# Designing a minibinder against RseB

The binder covers a mixed surface on the sigma-E factor regulatory protein RseB from Chromobacteriaceae: a largely polar stretch of strand and loop, a helical patch where hydrophobic side chains lie between arginines, and a basic C-terminal segment. Every structure and binding outcome described here comes from computational prediction, with nothing measured.

Target sequence: MRVVPLIGVLMFGAACAAHAEDDMQLLRNVGNAGRQQPLDGTYLHQMNGTLETFRIVRQGQGDNVREKRTSLDGPTREVVRKGRELTCFAPDKRALMACKISAMRLFPALLPDDLDDITRSYALKRTGHDRVAKRDCQWLDLQPRDAQRYTMRMCIEPATYLPLKVMTLSPRGDAVEQFTFTDVELGGVKDKRAYASRLSQRFQLRSGASAGARRRPLRKAR

Starting binder, 63 residues: MTMEELEQAFREILRAISDLDFLVRLKRYSPKYATFEDIKEQAKIIIEMLEDFVEDVEELEKQ

In silico complex, binder last:
């Protein structure tokens, strides 16, 4: 007789523990990919009926990361990251202010650093699949425990954990802000000149830890 | 100046107002990430853009 019911119980228990660990690890992986994944992409940002287009290029790892985000319409701006340093570049003071505000929303790195605060305030739910920028992705919803708060939805590319699309929904379910890649190539741009700026006005936003995820909390409903 | 250029100037004003909305909400819900000075600076930029817009309309009237 080779029936071992105890093995079935152990496998069941291990699966439950793996799912709980997988959810927190998924948030860590999504945050890391948003800050670190080498890429060359074009994305749209929509809020309040306005639409802006950006290019982002990134290469390197950790403190050797180089990243440049370039506005393709609206006020001319570039946000350059060199390791822990984040700098805005613009042609004039008006555009520099637009750059500083853009740097508060550094898609695809939109998760705040404090993931424990996220899990206290929000429930994580996988809510379906989609196709964004010709890539398969899985929707991950941060559903607020307080019904007056906004929901964040992220469509996550499964091989890389890269957010391909992020939406902020009102309590009624209306999209109030969204970011979406229209095109993205993984592997980045190796030419160091791609990360330089020729714009005359500059303002250093950050020196130190991770710049990609700072200063963007999840929105509250009014 | 053309009407197309005037429409583009208006879209730029809408983007600036959208940024002001974001700053106000950020100050309310995450005040360590935005200041009232940020809000005032953006509002003053929008005022300047609207003044420029009036001048653009006046220029079109003369054509």

Binder helix 1 initially runs past target M47, N48, T50 and E52, crosses I101, M104 and R105, and ends near Y150 and the C-terminal segment. Binder helix 2 meets target R94, M97 and I101. Each variant is made from the incumbent, the best design so far, and compared with it.

## 1. S18Y + F22N + Y29L

Per the model, S18Y + F22N + Y29L probably impairs recognition of the target severely. In the starting binder, S18 hydrogen-bonds to target N48 and the M47 backbone, F22 lies against target I101, M104, R105 and R216, and Y29 meets the target's C-terminus. The variant has no reliable placement. Losing the phenyl ring from a hydrophobic patch is a plausible cause, though the three mutations cannot be separated. The starting design stays.

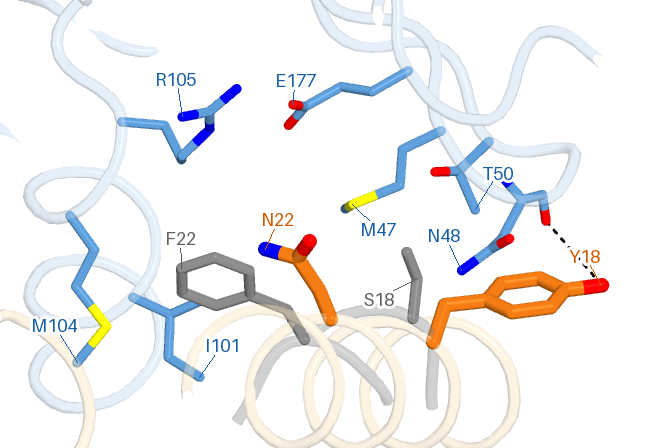
F22N and S18Y, with old side chains gray and new ones orange, beside target M47, N48, I101, M104 and R105 in blue. Throughout, dashed lines are the polar contacts of just the one model drawn; the text follows the consensus of the predictions, so the two can differ.

## 2. D38Q + E41I

Predicted binding after D38Q + E41I: sharply reduced, tentatively. On binder helix 2, D38 only grazes target M97 and M104, while E41 rests against M97. These modest contacts do not explain why the variant lacks a credible pose, although removing two acids near a basic surface may contribute. Neither mutation is kept.

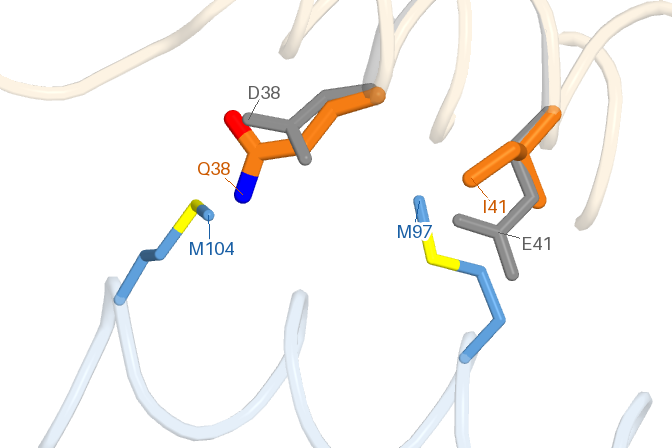
E41I and D38Q, overlaid on the earlier pose, near target M97 and M104.

## 3. S18L + D21E

Modeling suggests that, with S18L + D21E, the binder gains affinity. Binder L18 trades serine's hydrogen bonds for packing against target M47, N48 and T50, and binder L14 now reaches T50 too. Binder E21 loses aspartate's hydrogen bond to target N48 and finds no stable partner. Broader coverage of the strand may outweigh the lost bonds. This variant becomes the incumbent.

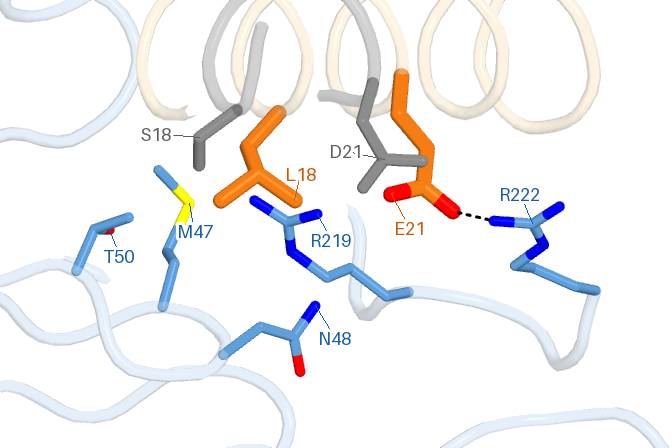
S18L and D21E with target M47, N48 and T50.

## 4. F22Q + R25W

The model indicates that F22Q + R25W probably weakens recognition greatly. Binder F22 again gives up its ring beside target I101 and M104, while binder R25, which lies against target Y150 and R219, becomes bulky and neutral. No dependable pose emerges. A second setback with an amide at position 22 fits a need for hydrophobic packing, but tryptophan may share the blame. The incumbent stands.

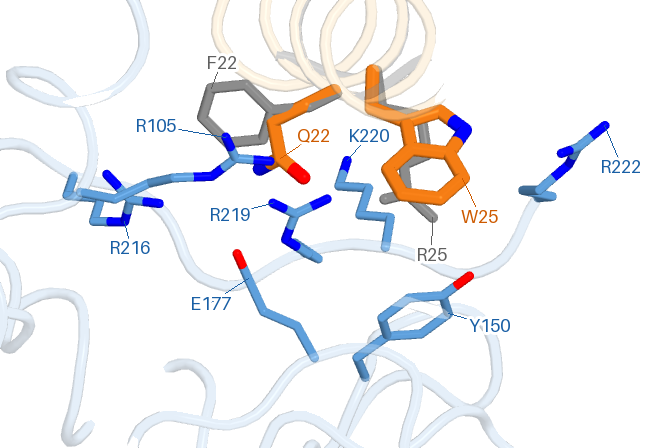
F22Q and R25W, overlaid on the earlier pose, with target R105, Y150, E177 and R219.

## 5. D19Y + Q42K

Computed binding after D19Y + Q42K: about unchanged, tentatively. Binder D19 touches target I101 and forms a salt bridge with R105. In a different pose, Y19 instead spreads over target H45, M47, I101, S102 and M104 and hydrogen-bonds to the S102 backbone. Binder K42 keeps glutamine's contact with target I101. Aromatic packing may offset the lost charge pair, but neither mutation is adopted.

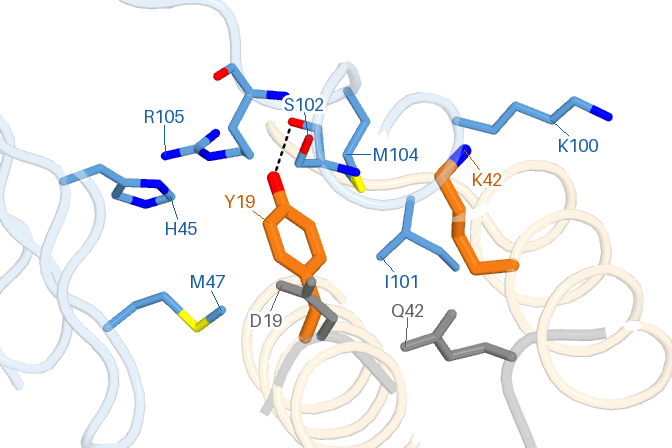
D19Y and Q42K among target H45, M47, I101, S102 and R105.

## 6. L26M + D38K + E41S

With L26M + D38K + E41S, modeling suggests a large loss of affinity. In the incumbent, L26 contacts target M104 and P217, D38 forms a salt bridge with target K100, and E41 meets target M97. The variant cannot be placed with confidence. Lysine at 38 would turn attraction into repulsion, one possible cause among the three changes. All are dropped.

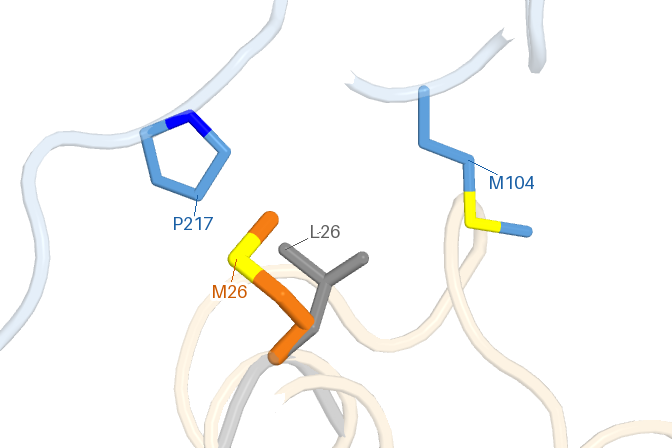
L26M, overlaid on the earlier pose, with target M104 and P217.

## 7. D19P + Y33G

Per the model, D19P + Y33G probably damages recognition badly. Proline removes binder D19's salt bridge to target R105 and leaves helix 1 without one backbone amide hydrogen. Binder Y33 only brushes target M104 and R215, but glycine could loosen its loop. Either effect might explain the absence of a trustworthy pose. The incumbent is retained.

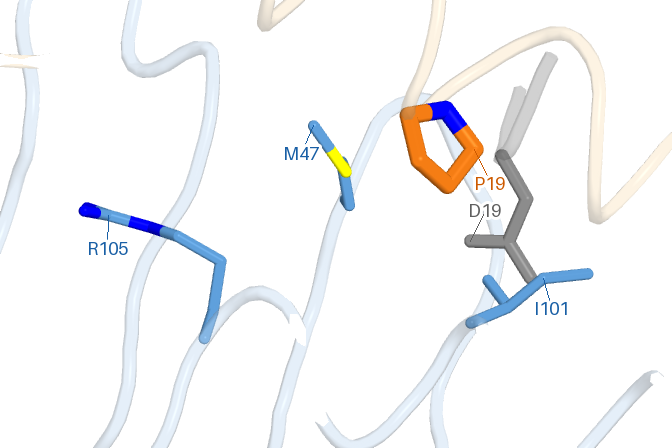
D19P with target M47, I101 and R105.

## 8. R25W + L26I + E48D

Expected binding after R25W + L26I + E48D: much reduced, tentatively. Tryptophan again replaces binder R25 beside target Y150, β-branched isoleucine reshapes the contact with target M104 and P217, and aspartate shortens the acid that pairs with target R94. The complex is too uncertain to show new contacts. Both R25W variants fare poorly, though neither isolates it. Nothing carries forward.

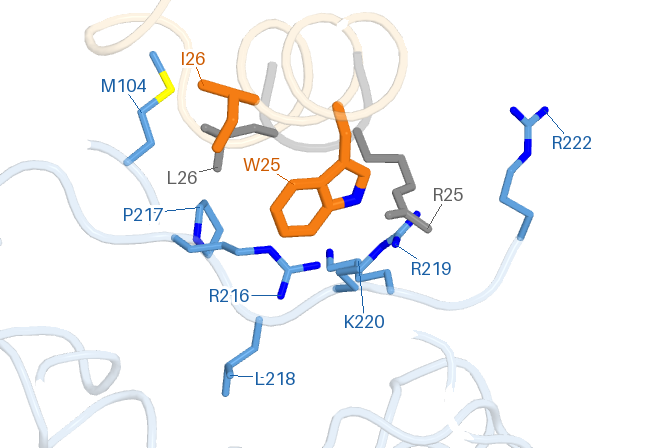
R25W and L26I near target M104, P217 and R219.

## 9. Y29W + I45W

Modeling suggests that, with Y29W + I45W, the binder roughly retains its affinity. The pose shifts, and binder position 29 moves from target K220 and A221 to D146, Q148 and R149. Binder W45 sits against target R94 and M97, as isoleucine does. Elsewhere, binder L18, F22 and E48 lose their contacts with target N48, I101 and R94, respectively, perhaps cancelling any gain. The incumbent stays.

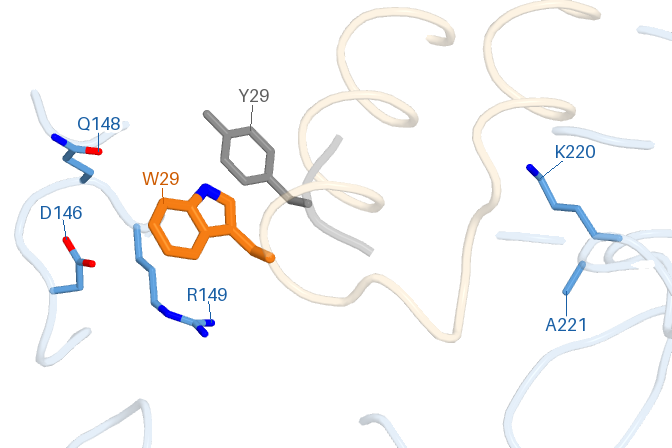
Y29W with target D146, Q148, R149, K220 and A221.

## 10. R25E + D52W

According to the model, R25E + D52W probably impairs recognition heavily. Glutamate might be expected to relieve repulsion between binder R25 and target R219, yet no convincing pose results. Tryptophan also removes binder D52's salt bridge with target R94, so the cost could lie on either helix. Both mutations are discarded.

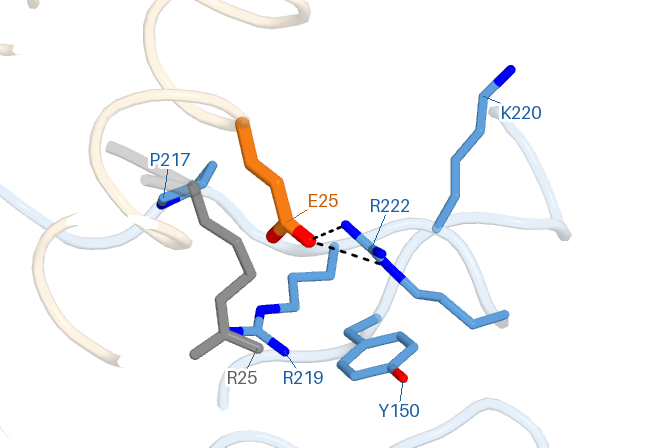
R25E near target Y150, R219 and R222.

## 11. R15L + L18N + Y29Q

Predicted binding after R15L + L18N + Y29Q: greatly improved, tentatively. Binder L15 simply rests against target E52, giving up arginine's salt bridge there and its hydrogen bonds to H45 and T50. Binder N18 hydrogen-bonds to target N48, T50 and the M47 backbone, apparently combining leucine's reach with serine's polarity. Binder Q29 leaves the target's C-terminus for backbone-mediated hydrogen bonds with R149 and Y150.

As the pose shifts, binder E21 engages target M47 and N48, and binder R25 forms a salt bridge with target E177. This wider polar network plausibly explains the gain, which belongs to the three mutations jointly. The variant becomes the incumbent.

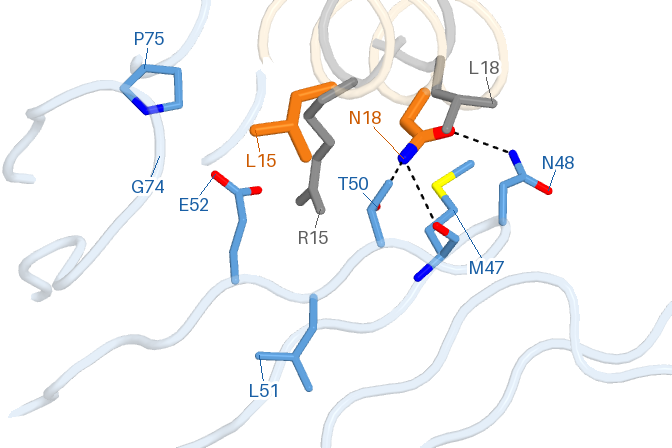
R15L and L18N along target M47, N48, T50 and E52.

## 12. L23M + I45L

Modeling suggests that L23M + I45L costs the binder affinity. Binder L23 touches both target I101 and M104, whereas M23 keeps only I101. Binder L45 preserves the contacts with target R94 and M97. Thinner coverage of the hydrophobic patch may be responsible, though altered shape at 45 could also matter. The incumbent holds.

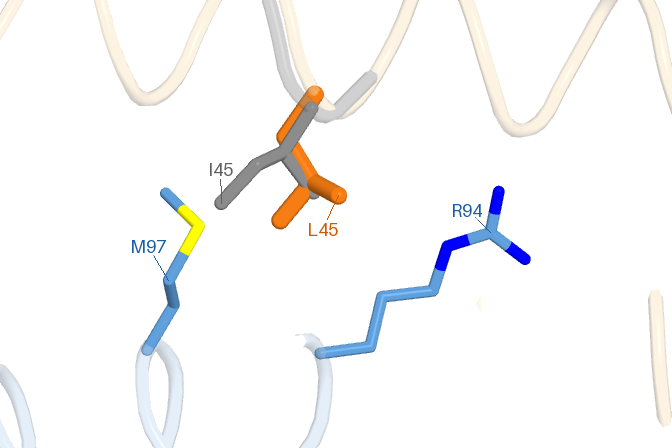
I45L against target R94 and M97.

## 13. L15R + N18A + Q29R

Per the model, L15R + N18A + Q29R probably weakens recognition substantially. Binder R15 regains its salt bridge with target E52, but A18 cannot make asparagine's hydrogen bonds, and R29 exchanges glutamine's bonds for a positive charge near target R149. The pose shifts, and binder E21 loses its packing with target M47. One restored charge pair seems unable to compensate. The variant is set aside.

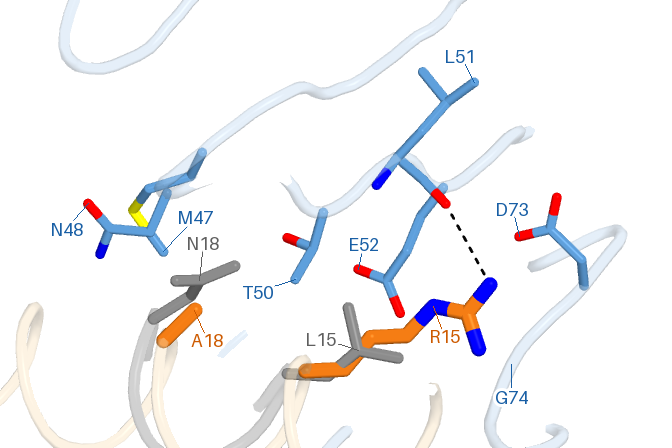
L15R and N18A with target M47, N48, T50, E52 and G74.

## 14. L15M + E21D

Modeled binding after L15M + E21D: reduced, tentatively. Binder M15 touches target T50 as well as E52, and binder D21 keeps glutamate's packing with target M47 and hydrogen bond to N48. The contacts do not account for the decline. The incumbent keeps L15 and E21.

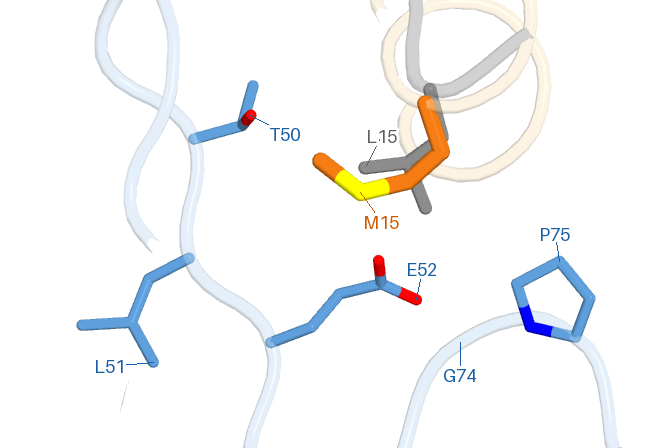
L15M beside target T50, L51 and E52.

## 15. L14K + R28K

Modeling suggests that, with L14K + R28K, the binder gains affinity. Binder L14 only skims target T50 in the incumbent, while K14 settles against it. Binder K28 loses arginine's hydrogen bond to the target Q148 backbone and its packing with Y150, remaining in faint contact with Q148. Lysine's longer reach at 14 may help, but the contacts explain the gain only partly. Both mutations are kept.

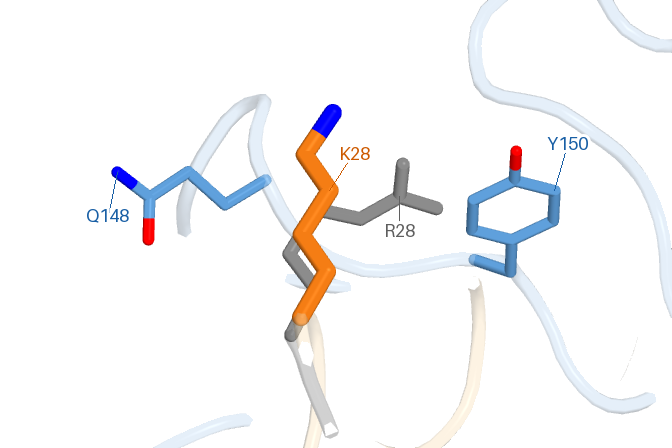
R28K near target Q148 and Y150.

## What this target wants from a binder

The best design is variant 15, which carries L14K + R15L + S18N + D21E + R28K + Y29Q relative to the start. It is predicted to bind far better, with a confidently modeled interface.

Final sequence: MTMEELEQAFREIKLAINDLEFLVRLKKQSPKYATFEDIKEQAKIIIEMLEDFVEDVEELEKQ

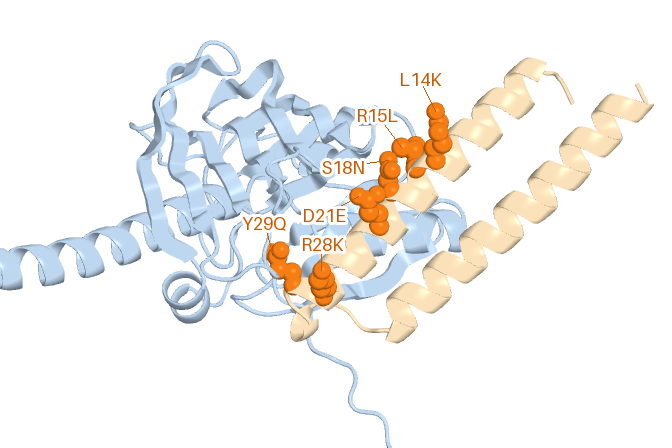
The final complex, with the target pale blue, the binder pale orange and side chains that differ from the start as orange spheres.

The predictions favor a hydrophobic center with polar contacts around it, although every mutation is tested in company, so individual preferences are inferences. Binder F22 and L23 cover target I101 and M104, while D19 pairs with target R105. Along the target's M47 to E52 stretch, the favored binder offers a hydrogen-bonding amide at 18, glutamate at 21, and packing from K14 and L15. Farther along helix 1, binder R25 supplies a positive charge for target E177, and a neutral Q29 hydrogen-bonds to target Y122, R149 and Y150.

On helix 2, the predictions favor keeping binder E48 and D52 as acids facing target R94, with I45 and M49 packed against that arginine. Binder E41 and I45 cover target M97, and binder Q42 meets target I101.

The changes to avoid on the binder are those accompanying large predicted losses, notably polar residues at 22, alanine or tyrosine at 18, proline at 19, tryptophan or glutamate at 25, arginine at 29, and removal of helix 2's target-facing acids. Variants with larger aromatics at 19, 29 or 45 are tolerated but bring no predicted gain.